Redesigning an antibody Fv against an HMA domain-containing protein

Our target is an HMA domain-containing protein: MKKRFQIDGISCGGCITRIKKVLEGHEAIDEAKIFLNPKGVAKINMNENLSINDLQKQLDQLDGYTITEIE

Our starting Fv, with VH and VL each numbered sequentially, is: VH: QVQLVQSGAEVKKPGASVKVSCKASGYTFTSHNMHWVRQAPGQGLEWMGTISPARGTTNYAQKFQGRVSMTRDTSTSTVYMELSSLRYEDTAVYYCARGPEFGGSGGDGNPLANRSYWGQGTLVTVSS VL: QSVLTQPASVSGSPGQSITISCTGTSSDKKKIIFFSWYQQHPGKAPKLMIYEESNRPSGVSSRFSGSKSGNTASLTISGLQAEDEADYYCFSNLKNAIYVFGGGTKLTVL

Every structure and binding effect here is computed rather than measured, and could be mistaken.

We begin with VL I33→L, in CDR-L1, where isoleucine rests against the target's K21 and V22. If we make this replacement, the Fv is predicted to bind about as strongly. Leucine still meets V22, and its backbone hydrogen-bonds to K21, so either hydrophobic shape seems acceptable. The starting design remains our incumbent, the best so far.

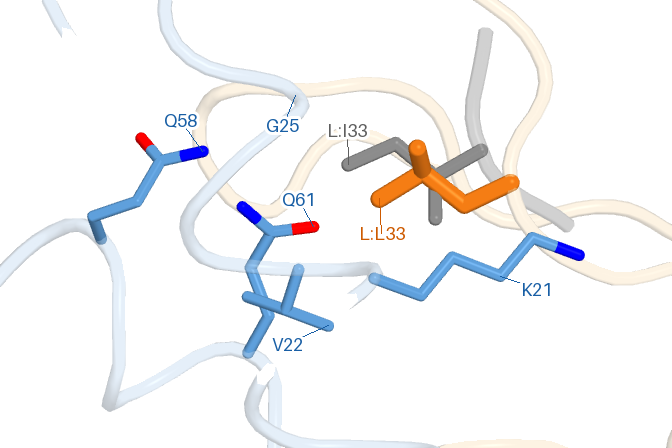
VL I33→L near target K21, V22 and G25, with the old side chain gray, the new one orange and target residues blue. In every panel, a dashed line is a polar contact in that particular model; the text follows the consensus of the predictions, so the two can differ.

Next comes VH G103→F + VL N93→H. The CDR-H3 glycine grazes target R18, Q61 and L62, and the CDR-L3 asparagine hydrogen-bonds to Q61. Predicted binding stays put, and so does the incumbent. Histidine preserves the Q61 bond, while phenylalanine finds little to hold. The pose shifts, trading some contacts and breaking the salt bridge from VL K95 to target E27.

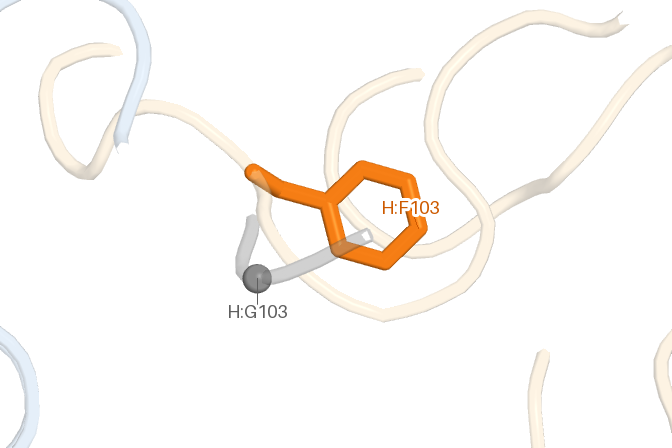
VH G103→F, with the old binder laid onto the new pose and no target residue near enough to draw.

Now look at VL Y99→T, where the CDR-L3 tyrosine only brushes target Q61. The prediction is no real change, and we leave it behind. Threonine makes no lasting contact, which suggests the ring contributes little here.

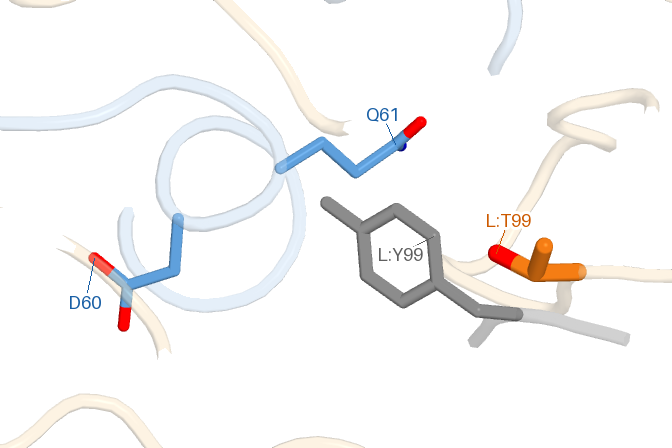
VL Y99→T beside target D60 and Q61.

In VH G106→P + VL A97→G, the glycine skims target D63 and Y65, and the alanine lies against Q61. The pair appears inconsequential for modelled binding and is not kept. Proline just reaches target S11, and the new glycine's backbone hydrogen-bonds to Q61, perhaps making up for the lost methyl group.

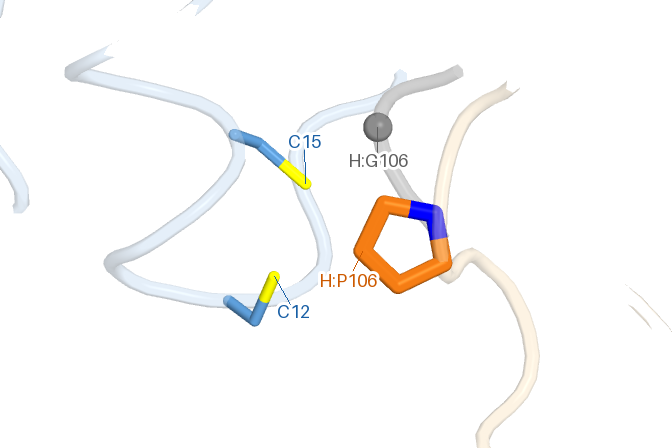
VH G106→P near target C12 and C15, with the old binder laid onto the new pose.

Within CDR-H3, we try VH F102→E + VH S105→G. The phenylalanine lightly touches target Q61, and the serine R18 and Y65. With these replacements, the Fv is expected to bind much as before, so the incumbent stands. Both new residues only graze the target, apparently exchanging one marginal fit for another.

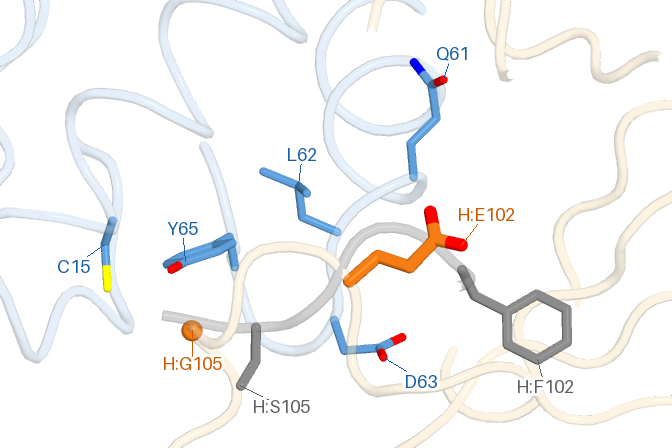
VH F102→E + VH S105→G near target Q61, L62, D63 and Y65.

The next step is VH G99→E, at the base of CDR-H3, where glycine has no stable target contact. Predicted binding goes up, and this becomes the incumbent. Glutamate itself merely brushes target Q61. Elsewhere, the VH G104 backbone gains a hydrogen bond to target Y65, and VL N96 exchanges its bond to H26 for bonds to G25 and E27. The benefit may be indirect, with a side chain helping to settle a flexible loop.

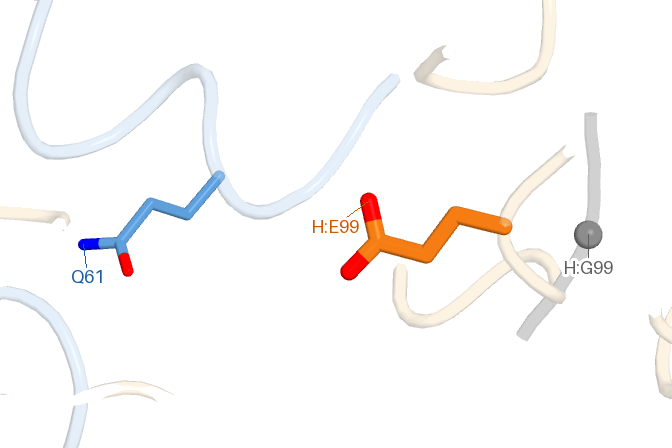
VH G99→E beside target Q61.

Consider VH T30→I, at a CDR-H1 position that does not engage the target. The computed verdict is little difference, and we keep threonine. Isoleucine stays out of contact too, which probably explains the indifference.

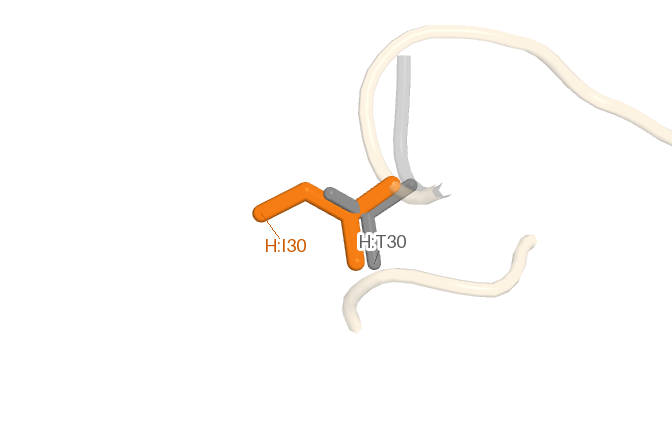
VH T30→I, with no target residue close enough to show.

Now take VH G104→A + VL N96→G. The glycine's backbone hydrogen-bonds to target S11 and Y65. The asparagine bonds to G25, backbone to backbone, and both bonds to and leans on E27. The pair appears severely detrimental to predicted binding and is dropped. No reliable pose emerges, so we cannot describe new contacts. A methyl group may disturb CDR-H3, or losing asparagine may release E27, but this step cannot separate the two.

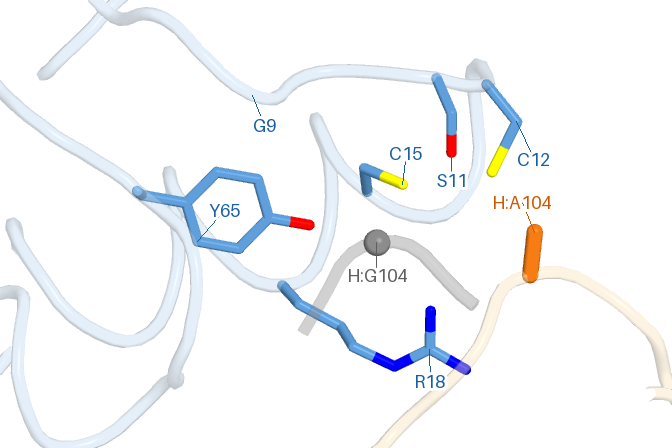
VH G104→A laid onto the earlier design's pose, near target S11, C12, C15, R18 and Y65.

Back in CDR-L1, VL F34→Y alters a ring that sits against target R18 and K21. If we add this hydroxyl, the Fv is predicted to bind less strongly, so phenylalanine stays. Tyrosine holds no steady contact. A plain ring likely suits the hydrocarbon stems of arginine and lysine, where a hydroxyl needs extra room and a polar partner.

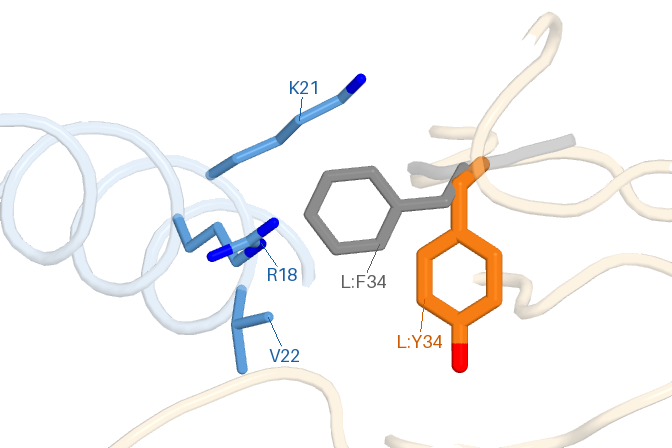
VL F34→Y near target R18, K21 and V22.

In VL E53→D + VL Y99→L, the CDR-L2 glutamate just reaches target K21, and the tyrosine brushes Q61. Modelled binding goes down, and the incumbent holds. Neither new residue keeps a stable contact. Since threonine was tolerated at VL 99, we might suspect that the shorter acid falls short of K21, although neither replacement is tested alone.

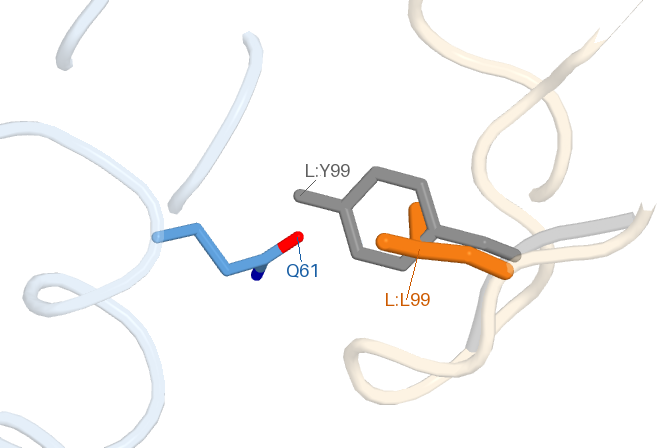
VL Y99→L beside target Q61.

Let us look at VH E101→Y + VH F102→L. The glutamate has no lasting contact, and the phenylalanine skims target R18, Q61 and L62. The prediction is greatly enhanced binding, and both join VH E99 in a new incumbent. Tyrosine lies against target D63. Leucine nestles against R18 and L62, while its backbone hydrogen-bonds to R18 and D63, and VH N33 gives up its own backbone bond to D63. CDR-H3 plausibly seats more closely, and removing an acid near D63 may help, but the credit belongs to the pair.

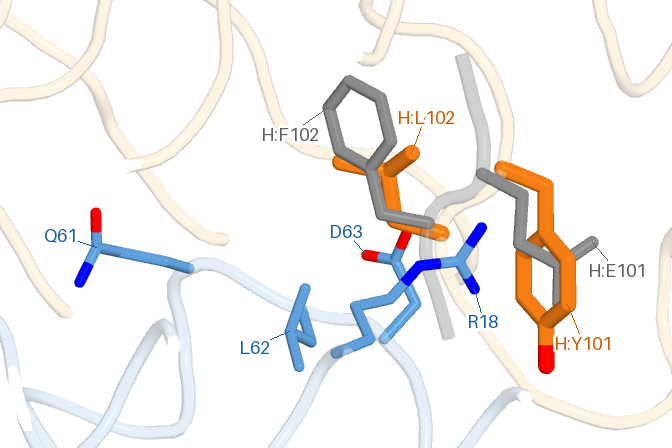
VH E101→Y + VH F102→L with target R18, Q61, L62 and D63.

We turn to VH H32→F in CDR-H1, where histidine now only grazes target D63. This appears neutral for predicted binding and is not carried forward. Phenylalanine grazes D63 as well, so the incumbent seems not to depend on this ring's polarity.

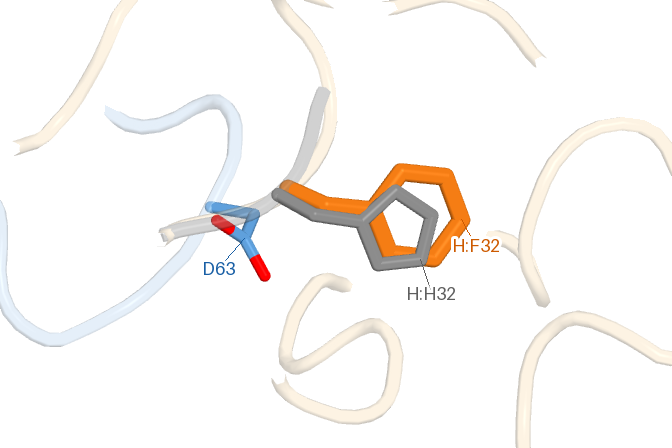
VH H32→F beside target D63.

Next door, VH N33→K replaces an asparagine that hydrogen-bonds to the backbone of target D60 and Q61. With lysine here, the Fv is expected to bind far less strongly, and we keep the incumbent. Lysine still bonds to Q61, rests against it and adds a backbone bond to D63, but the D60 bond disappears, as does the packing of VH T57 against D60. A long, charged side chain probably fits poorly where a compact amide bridged neighbouring backbone groups.

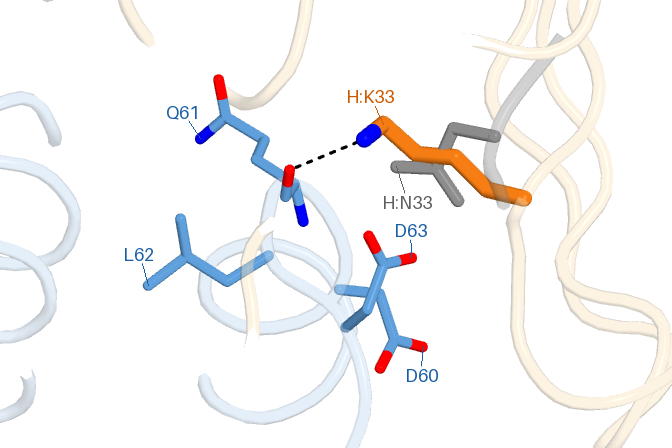
VH N33→K near target D60, Q61, L62 and D63.

In CDR-L3, VL N93→L + VL K95→S replaces a hydrogen-bond partner of target Q61 and a salt-bridge partner of E27. Predicted binding falls sharply, and the pair is set aside. Leucine only presses against Q61, serine bonds to the target's G25 backbone, and VL N96 loses its bonds to the backbone of G25 and E27. The salt bridge broke earlier without evident cost, hinting that polarity at VL 93 or the seating of the loop matters, though either replacement could be responsible.

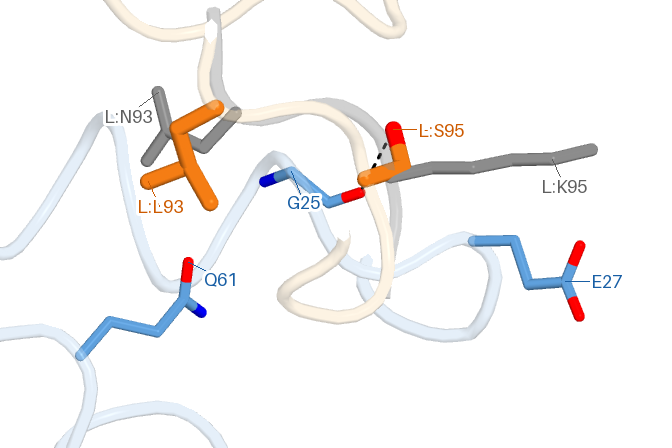
VL N93→L + VL K95→S with target G25, E27 and Q61.

Now consider VH G109→S, at a CDR-H3 glycine with no steady hold on the target. The computed call is essentially unchanged binding, so the incumbent stays. Serine makes no stable contact either, and presumably there is room for it.

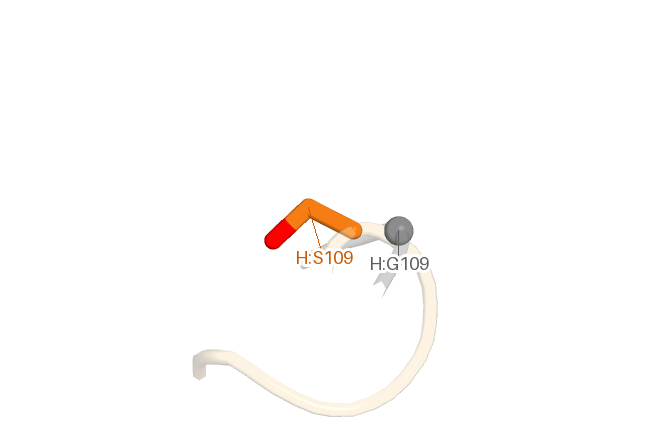
VH G109→S, with no target residue within drawing range.

Our best design carries VH G99→E + VH E101→Y + VH F102→L. It is predicted to bind far better than the start, with a confidently modelled interface: VH: QVQLVQSGAEVKKPGASVKVSCKASGYTFTSHNMHWVRQAPGQGLEWMGTISPARGTTNYAQKFQGRVSMTRDTSTSTVYMELSSLRYEDTAVYYCAREPYLGGSGGDGNPLANRSYWGQGTLVTVSS VL: QSVLTQPASVSGSPGQSITISCTGTSSDKKKIIFFSWYQQHPGKAPKLMIYEESNRPSGVSSRFSGSKSGNTASLTISGLQAEDEADYYCFSNLKNAIYVFGGGTKLTVL

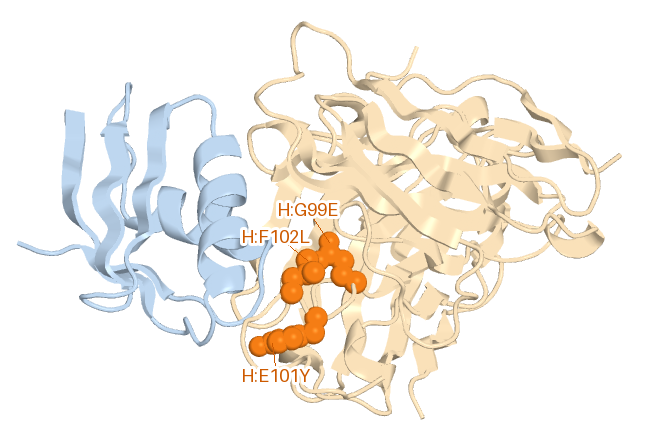
The whole final complex, with the target pale blue, the binder pale orange and side chains that differ from the start as orange spheres.

So what does this target want? The predictions favor a CDR-H3 that lies close against target R18, L62 and D63, with tyrosine at VH 101 paired with leucine at VH 102. Glutamate at VH 99 seems to support that loop, and the backbone of VH G104 reaches target S11 and Y65. Around target D60, the favored design has a compact amide at VH 33, a salt bridge from VH R55 and a hydrogen bond from VH T57.

From VL, the predictions favor phenylalanine at 34 against target R18 and K21, an aliphatic residue at 33, and E52 pairing with R18. They also favor a polar CDR-L3, with VL N93 bonding to target Q61 and VL K95 and N96 holding the patch at G25 and E27. They argue against lysine at VH 33 and tyrosine at VL 34, and, as pairs, against VH G104→A + VL N96→G, VL N93→L + VL K95→S and VL E53→D + VL Y99→L.